# What makes a minibinder better against an oyster TRIM3-like protein?

What is the target, and where does the design start? The target is a tripartite motif-containing protein 3-like chain from Ostreidae, the oyster family; the sequence may cover a single domain. The binder is a 90-residue minibinder.

Target sequence: MVAMSGFFRSKVAMYNKTGKEIQNLERDNKGQRLYSGYPHYITENINGDICVSDYGKQAVIVVNKSGQHRFSYTGQESKILPYGICTDILGHILVCETSSQTVHLLDQDGQFLSLLVTSQKGKGNPLCVCVDDDNNLHVGYSGTNTVNVYKYLQ

Starting binder sequence: EPIRTYTISPEQARAMAEEGLEDVFDELRKRGAVDVRLEMDDDGNFYVRVTFPDGRVLRAFVGSPAAVFVMFLDAFRKGKRSFALFFSEQ

This is the structural model for those sequences.
């Protein structure tokens, strides 16, 4: 699955293993544009949802595998500037948030669970995240070659 | 507090990114790109640079070596190479 943007407009699409476009995720079933601006990352959740970090919309946009919009997460108290996004085996969505320099933890339905405090001393903004096979969170930052690893589940 | 920290060399990150972006590069060439490359700026961040026959140059930010590694590691663990690049004209 490869998403490409930047030819004067953002485009999010699914491609098969041979590079053929099999689904366009730009618009919902009503023809309304799901994405605008500058999406950074896309990931698939264990439930088949496609989760898109859309910096330009200041939102995490989640569609199901049929292309229907499920929800958008726009933050708690202030708008988010979302970057890297991943999911874990429990269906959580984890998204880097550059305005607060944290990682937001959501359940699979987009309900906010917690902020993962990533110590920022001497580090840039969190850009990318993934969860390993031991359910530990890896965080990569701008301007550095180091990765921090956190426990995030109780 | 992190439970551990590790370091990714720019060379490791480049290798992962070039492998992970191979399908994107092929698609860009099919769309008429005459040059597609991964390059690093003076601040240590990777970009994809695309040049077309008419001289247009597009760039897309990818990230630092550590961020690139983490992004492609997630794609590998899921068995899918899912990411988005935003290209802007130079």
């Amino acid at each position: 699955m490869v998403a490409m943007s930047g030819f004067f407009r953002s485009k999010v699409a699914m491609y098969n293993k041979t590079g053929k476009e099999i689904q366009n995720l730009e618009r919902d079933n009503k023809g309304q544009r799901l994405y605008s601006g500058y999406p950074h990352y896309i990931t698939e959740n264990i439930n088949g949802d496609i989760c898109v970090s859309d910096y330009g919309k200041q939102a995490v946009i989640v569609v199901n595998k049929s292309g229907q919009h499920r929800f958008s997460y726009t933050g708690q108290e202030s708008k988010i500037l979302p970057y890297g996004i991943c999911t874990d085996i429990l269906g959580h969505i984890l998204v880097c948030e550059t305005s607060s320099q944290t990682v937001h933890l959501l359940d699979q339905d987009g309900q906010f669970l917690s902020l993962l405090v990533t110590s920022q001393k001497g580090k840039g903004n969190p850009l990318c995240v993934c969860v390993d096979d031991d359910n530990n969170l890896h965080v990569g930052y701008s301007g550095t070659n180091t990765v921090n690893v956190y426990k995030y589940l109780q | 507090e992190p439970i551990r920290t590790y370091t990714i060399s720019p060379e490791q990150a480049r290798a992962m990114a070039e492998e992970g972006l191979e399908d994107v590069f092929d698609e860009l060439r099919k769309r008429g790109a005459v040059d597609v490359r991964l390059e690093m700026d003076d601040d240590g961040n990777f970009y994809v640079r695309v040049t077309f026959p008419d001289g247009r140059v597009l760039r897309a930010f990818v990230g630092s070596p550590a961020a690139v590694f983490v992004m492609f590691l997630d794609a590998f663990r899921k068995g899918k190479r899912s990411f988005a690049l935003f290209f802007s004209e130079q």

What does the site look like? It mixes greasy and polar surface. Target strands supply V147, V149, C128, C130, Y41 and I42, while loops add V2, F8 and N145. Acidic E44, D132 and D133 and basic K11 bring charge. The starting binder lays its first strand along target V147 and V149, rests its second helix on C128 and C130, and runs its C-terminal tail past H40 and the target's first residues.

How far can the effects be trusted? Structures and outcomes alike are computed by a structure prediction model that scores the interface; no experiment has confirmed any of them.

## L21F/M40L

What happens when helix 1 takes a phenylalanine at position 21 and strand 2 a leucine at position 40? In the starting design, the first template, neither L21 nor M40 steadily touches the target.

Together the two substitutions are predicted to be helpful, and this mutant becomes the template. F21 and L40 still make no steady target contact. Elsewhere, the binder's N45 gains an H-bond to the backbone of target G143. The contacts don't show why the pair helps, or which member matters.

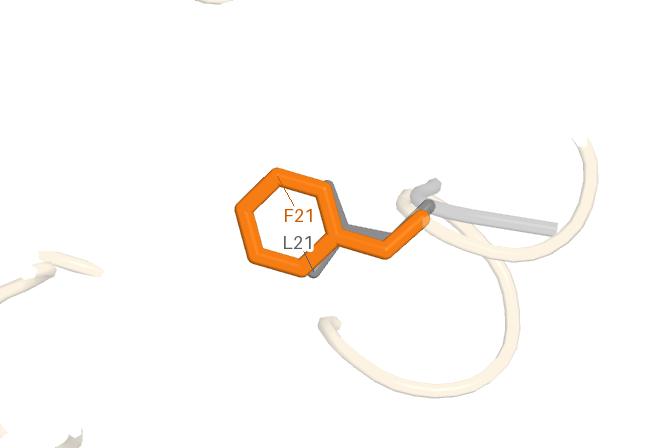
Close-up of L21F, with the old side chain in gray and the new one in orange; no target residue is close enough to be drawn. Throughout, dashed lines are the polar contacts of just the one model drawn; only those that persist from model to model count as bonds in the text.

## E1R/S64Y/A66L

Can the binder carry larger side chains near target N145? E1, in the N-terminal loop, only grazes Y150. S64, in the loop before helix 2, H-bonds to the backbone of Y141 and T144 and lies against S142 and G143. A66, in helix 2, rests on N145 and T146.

The triple is predicted to be harmless, no better and no worse, so the template stays. Y64 gives up the H-bonds and leans on L127; L66 reaches G140, N145 and V147; R1 stays marginal, near Q120 and Y150. The pose also shifts. New greasy contact may offset the lost polar contact.

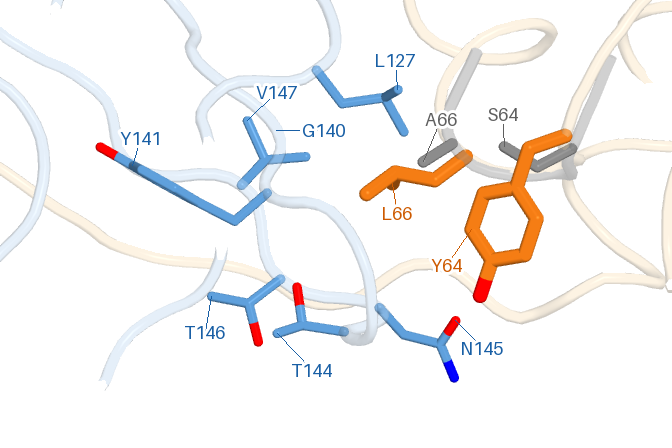
Close-up of A66L and S64Y, with target residues L127, G140, Y141, T144, N145, T146 and V147.

## A84I

Does a bigger greasy side chain help in the C-terminal loop? A84 on the template touches only H40 of the target.

On its own, the substitution is computed to be neutral, and the template is kept. I84 spreads over P39, H40, Y41 and I42 in a slightly moved pose. Wider hydrophobic contact is evidently not enough, by itself, to raise the prediction here.

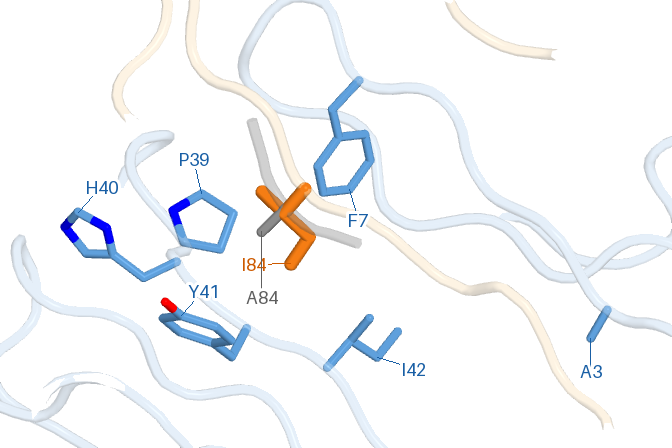
Close-up of A84I, with target residues A3, F7, P39, H40, Y41 and I42.

## S88R

What does an arginine do near the binder's C-terminal end? S88 sits in a loop and has no steady target contact.

Predicted affinity increases, and the S88R mutant becomes the template. R88 itself comes only marginally close to Y38. The pose shifts, and binder A66 gains a backbone-backbone H-bond with target T144. Whether that shift accounts for the gain is unclear, since the new side chain does little directly.

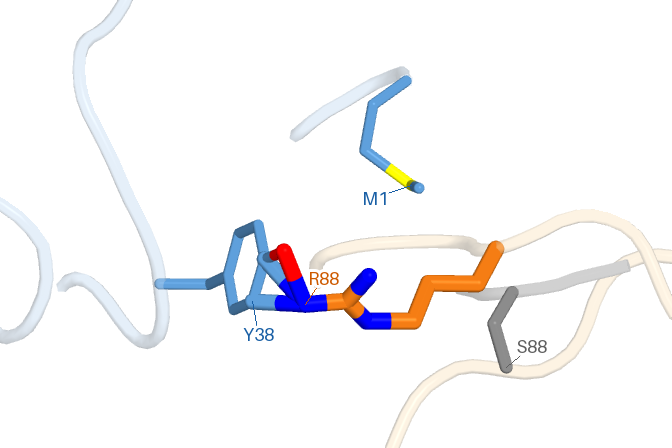
Close-up of S88R, with target residues M1 and Y38.

## S64N

Will another polar side chain do at position 64? S64 H-bonds to the backbone of Y141 and T144 and also rests against S142, G143 and T144.

The substitution is predicted to be harmless, leaving the template as it was. N64 keeps both H-bonds but loses the packing around them. Asparagine is polar too, which probably explains why the swap is tolerated.

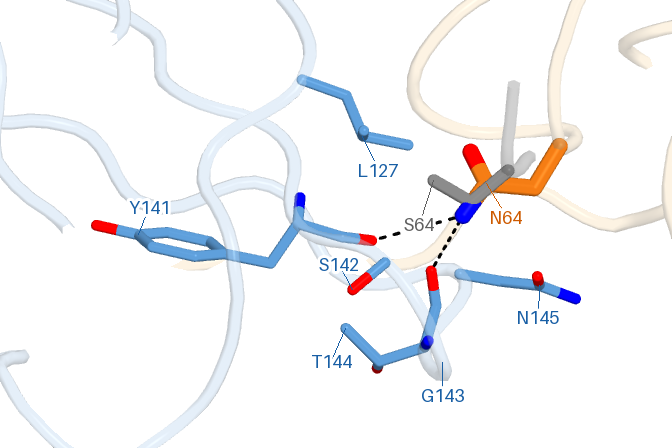
Close-up of S64N, with target residues L127, Y141, S142, G143, T144 and N145.

## D23A/F72E/A84I

What if A84I returns with two helix changes? D23, in helix 1, sits loosely near R9. F72, in helix 2, lies against F7. A84 touches H40 and shares a backbone-backbone H-bond with it.

This combination is computed to be favorable, and it becomes the template. I84 keeps the H40 backbone bond and now covers V12, P39, H40, Y41 and I42. E72 has no steady target contact, and A23 is only near G19. The binder's K80 also forms a salt bridge with E44. A84I alone was neutral on an earlier template, so the gain cannot be assigned to any one substitution.

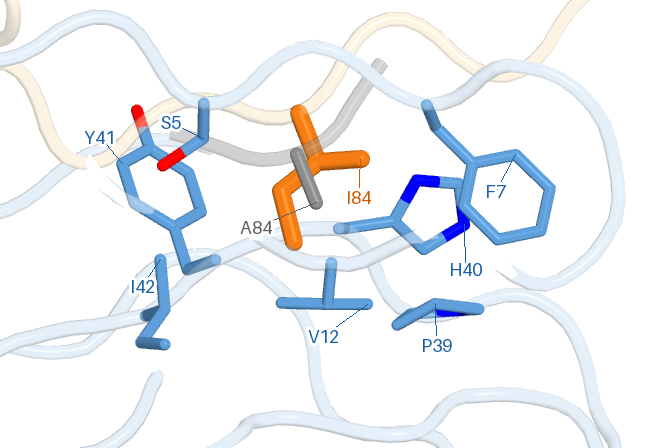
Close-up of A84I in this combination, with target residues S5, F7, V12, P39, H40, Y41 and I42.

## F83Y

Does one added hydroxyl matter in the C-terminal loop? The binder's F83 rests against target Y41.

It does: the substitution is predicted to be harmful, and the template is unchanged. The new tyrosine loses its hold on Y41, though its backbone now H-bonds with A3. The extra polar group may suit this greasy contact poorly.

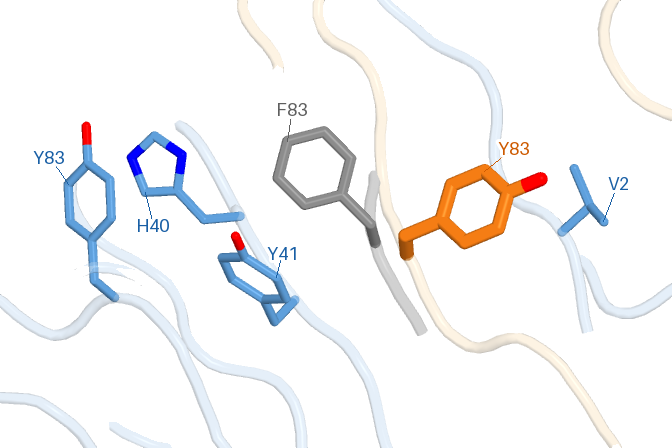
Close-up of F83Y, with target residues V2, H40, Y41 and Y83.

## A66S

Can helix 2 gain from a small polar side chain? A66 lies against T144, N145, T146 and V147, and its backbone H-bonds with that of T144.

Predicted affinity stays level, so the template does not change. S66 keeps the backbone bond, adds side-chain H-bonds to T144 and to the backbone of Y141, and holds most of the packing. Serine is nearly as small as alanine, which likely lets it fit, but the added H-bonds bring no predicted gain.

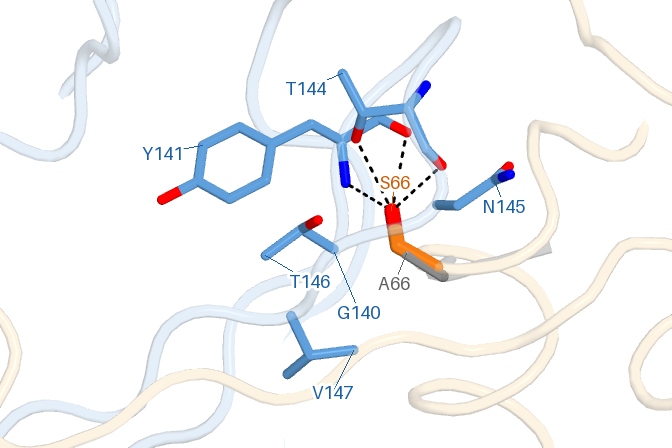
Close-up of A66S, with target residues G140, Y141, T144, N145, T146 and V147.

## R31K

Are two positive side chains interchangeable in helix 1? R31 lies against F8, even though it is close to the like-charged K11.

Here lysine is computed to be unfavorable, and the template keeps its arginine. K31 makes only marginal contact with F8. Since the charge is the same, the weaker contact with that aromatic ring is the likelier cause.

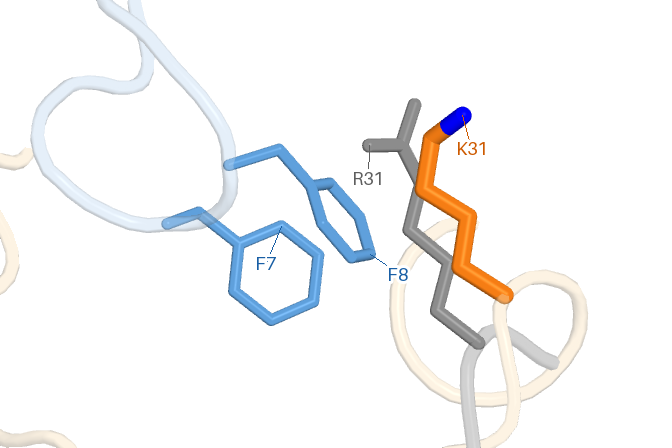
Close-up of R31K, with target residues F7 and F8.

## I3L/E72A/I84A

What follows from changing the first strand, helix 2 and the C-terminal loop together? I3 shares a backbone-backbone H-bond with V149 and rests on V149 and Y150. E72 has no steady contact. I84 covers V12, P39, H40, Y41 and I42 and has a backbone bond with H40.

Predicted affinity decreases sharply, and the template stands. L3 keeps its backbone bond but shifts its packing to Y150 and K151; A72 remains without contact; A84 is left with faint contact to Y15 and I42. Lost greasy surface at position 84 may contribute, but the mutant doesn't separate the three.

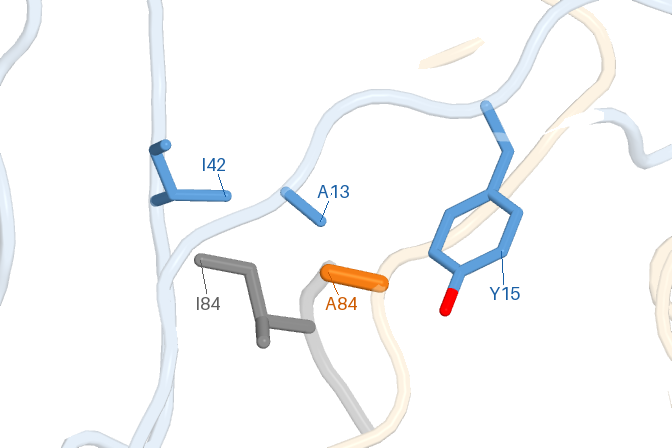
Close-up of I84A, with target residues A13, Y15 and I42.

## F61V/R81E

How do a smaller greasy residue in strand 4 and a reversed charge in the C-terminal loop fare? F61 lies against the target's Y83 and L127, while R81 rests on V2.

The pair is predicted to be strongly harmful, and the template is retained. V61 no longer touches the target. E81 still rests on V2 and adds a backbone-backbone H-bond with M1. Valine is probably too small to keep the F61 contact, though the blame cannot be divided here.

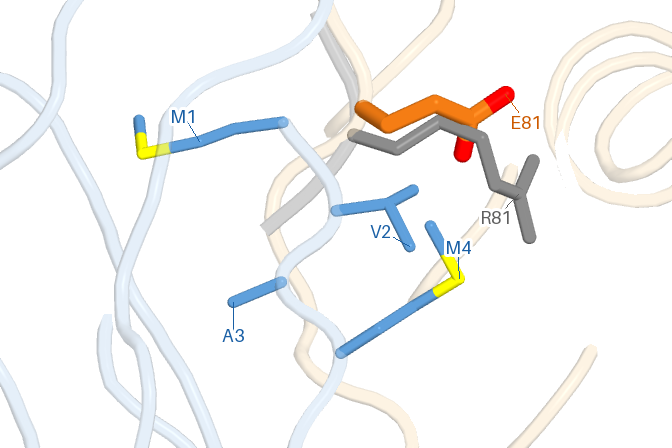
Close-up of R81E, with target residues M1, V2, A3 and M4.

## E72M

Does position 72 favor a greasy side chain? In the template, E72 has no steady target contact.

Methionine is computed to be unfavorable, so E72 stays in the template. M72 touches nothing on the target either. Contacts elsewhere change, including the loss of R31 against F8, but they don't explain how this residue causes the drop.

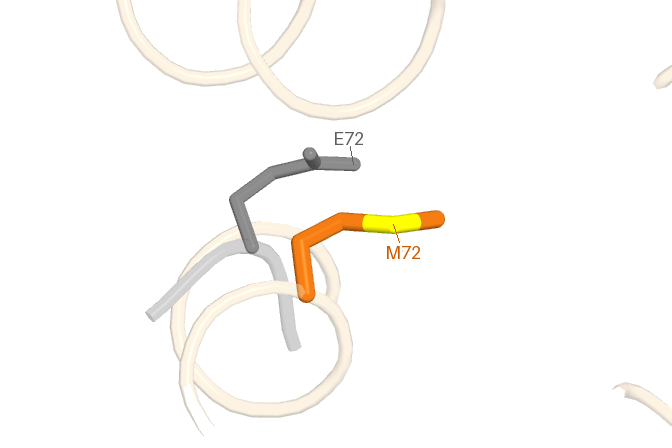
Close-up of E72M; no target residue is close enough to be drawn.

## V62L/I84P

Could proline replace isoleucine at position 84 while strand 4 takes a leucine? V62 has no steady target contact. I84 has its broad packing from V12 to I42 and its backbone bond with H40.

Together these substitutions are predicted to be harmful; the template holds. L62 still has no contact, and P84 keeps only a weak touch on I42. Proline lacks the backbone NH of other residues and is smaller than isoleucine, which may hurt, but V62L is not ruled out as a cause.

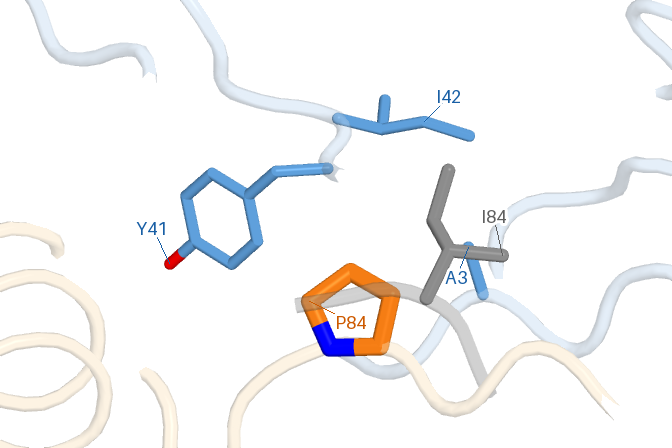
Close-up of I84P, with target residues A3, Y41 and I42.

## G20E/F61Y

Is another aromatic acceptable at position 61, alongside a glutamate in helix 1? G20 has no steady target contact; F61 rests on target Y83 and L127.

Predicted affinity decreases, and the template is not replaced. E20 remains without contact, and Y61 loses both of F61's partners as the pose shifts. Tyrosine's added polarity may suit this greasy spot less well, with G20E's share unknown.

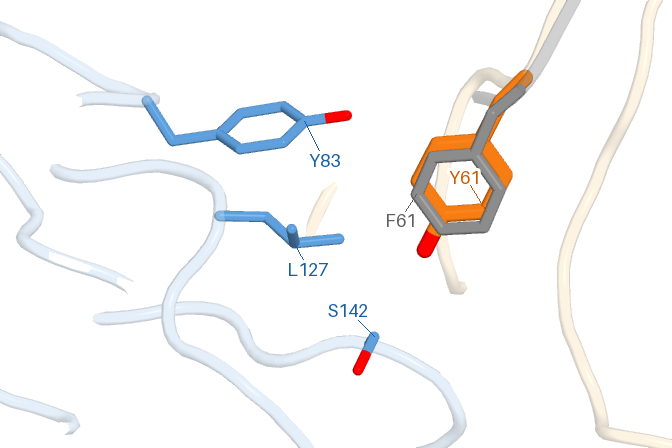
Close-up of F61Y, with target residues Y83, L127 and S142.

## R81L

What if R81 loses its charge and nothing else changes? The arginine, in the C-terminal loop, lies against V2.

The change is computed to be very unfavorable, and the template remains. L81 leaves V2 for marginal contact with I42 and T43, and the salt bridge between binder R4 and target D132 disappears. Losing the positive charge is a possible cause, one shared with R81E, but no charged partner for R81 is seen.

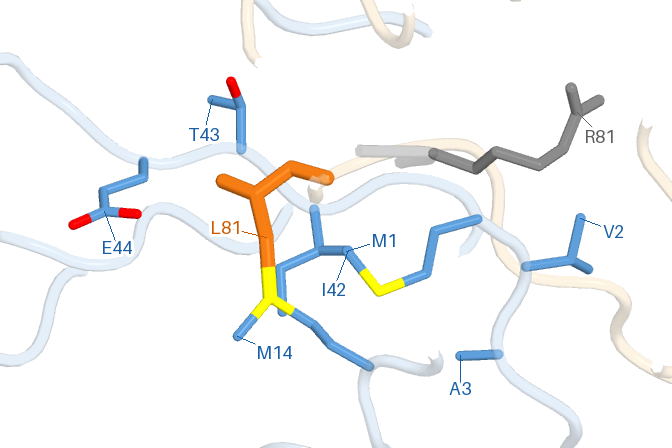
Close-up of R81L, with target residues M1, V2, A3, M14, I42, T43 and E44.

## R4E/F83R/F87E

How does the interface take three charge changes? R4, in strand 1, has a salt bridge with D132 and both a backbone bond and packing with V149. F83 rests on Y41, and F87 has no steady contact.

This mutant is predicted to be severely harmful, leaving the template in place. E4 keeps V149 but loses the salt bridge; R83 is only near A13 and I42; E87 gains a salt bridge with R9. Placing a negative charge near D132 is a likely problem, though the three effects remain tangled.

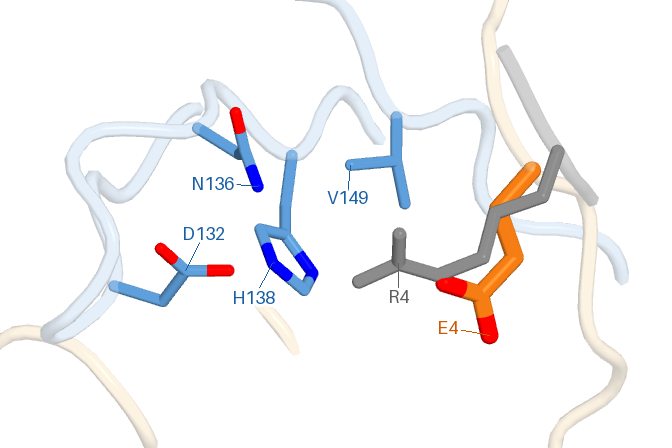
Close-up of R4E, with target residues D132, N136, H138 and V149.

## F61L

Is greasiness alone sufficient at position 61? F61 in strand 4 touches target Y83 and L127, and this time it is the only residue changed.

Leucine is predicted to be very harmful, and the template keeps F61. L61 reaches neither partner. The smaller, non-aromatic side chain probably cannot fill the same space.

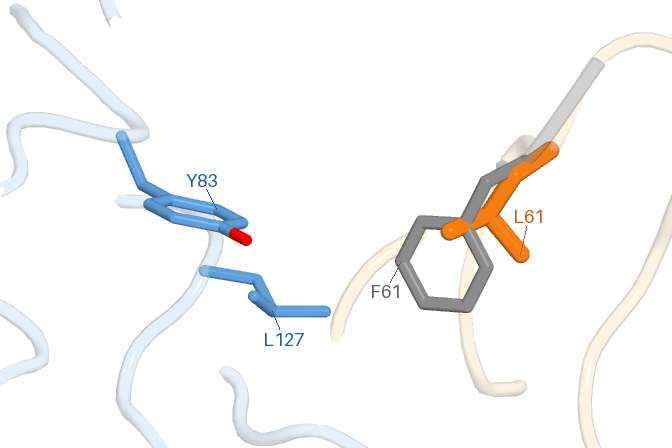
Close-up of F61L, with target residues Y83 and L127.

## T5F/I8Q/F61M

Can a flexible methionine stand in for F61 when strand 1 and the next loop also change? T5 rests on T146 and N148, I8 shares a backbone-backbone H-bond with N145, and F61 holds target Y83 and L127.

Predicted affinity decreases greatly, and the template is unchanged. F5 keeps T146 but loses N148, Q8 loses its backbone bond, and M61 has only slight contact with its old partners. The weaker hold at 61 may contribute, but the mutant does not isolate it.

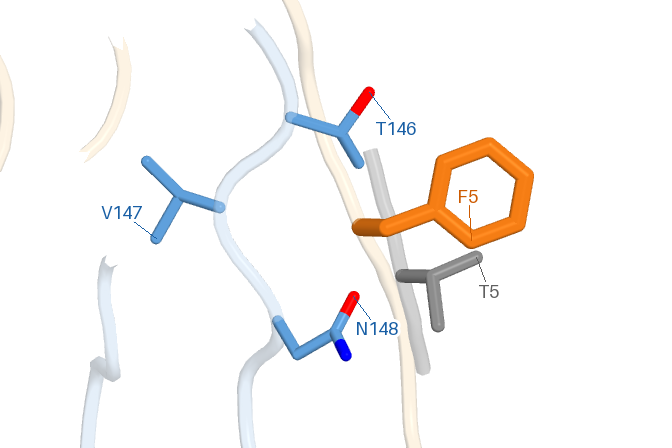
Close-up of T5F, with target residues T146, V147 and N148.

## The final design

Which design comes out best? It is the template carrying L21F, M40L, D23A, F72E, A84I and S88R, predicted to be far better than the start.

Final binder sequence: EPIRTYTISPEQARAMAEEGFEAVFDELRKRGAVDVRLELDDDGNFYVRVTFPDGRVLRAFVGSPAAVFVMELDAFRKGKRSFILFFREQ

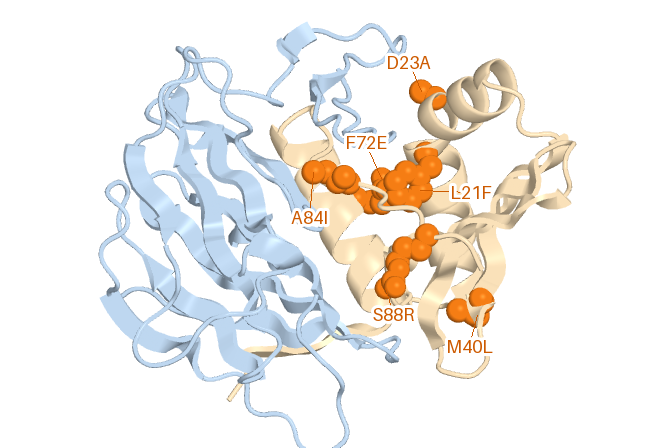
The whole final complex, with the target in pale blue, the binder in pale orange and the side chains that differ from the start as orange spheres.

## What does this target want from a binder?

Which positions carry the interface? The predictions most clearly favor phenylalanine at 61, against target Y83 and L127. Leucine alone is strongly harmful, and valine, tyrosine and methionine all appear in unfavorable combinations. F83 likewise favors an unmodified aromatic ring beside Y41: tyrosine is harmful alone, and arginine does badly in a group.

Where does charge matter? Arginine is favored at 31, beside F8, where lysine falls short, and at 81, where leucine is strongly harmful and glutamate fails in a pair. R4 faces acidic D132, so a negative charge there looks risky, though R4E was never tested alone. Binder R77 and K80 pair with D133 and E44 in the final model, but neither was varied.

What suits the rest? Position 84 can hold a broad greasy side chain over V12, P39, H40, Y41 and I42. Isoleucine is neutral alone and part of a helpful trio, while its replacements by alanine and proline occur only in harmful combinations. Positions 64 and 66 are more forgiving: S64N and A66S are each harmless. At 72, away from the target, glutamate is favored over methionine for reasons the contacts don't reveal.

What should be avoided? The predictions advise against shrinking or adding polarity to F61, removing the positive charge at 81, and assuming that more contact always means a better binder.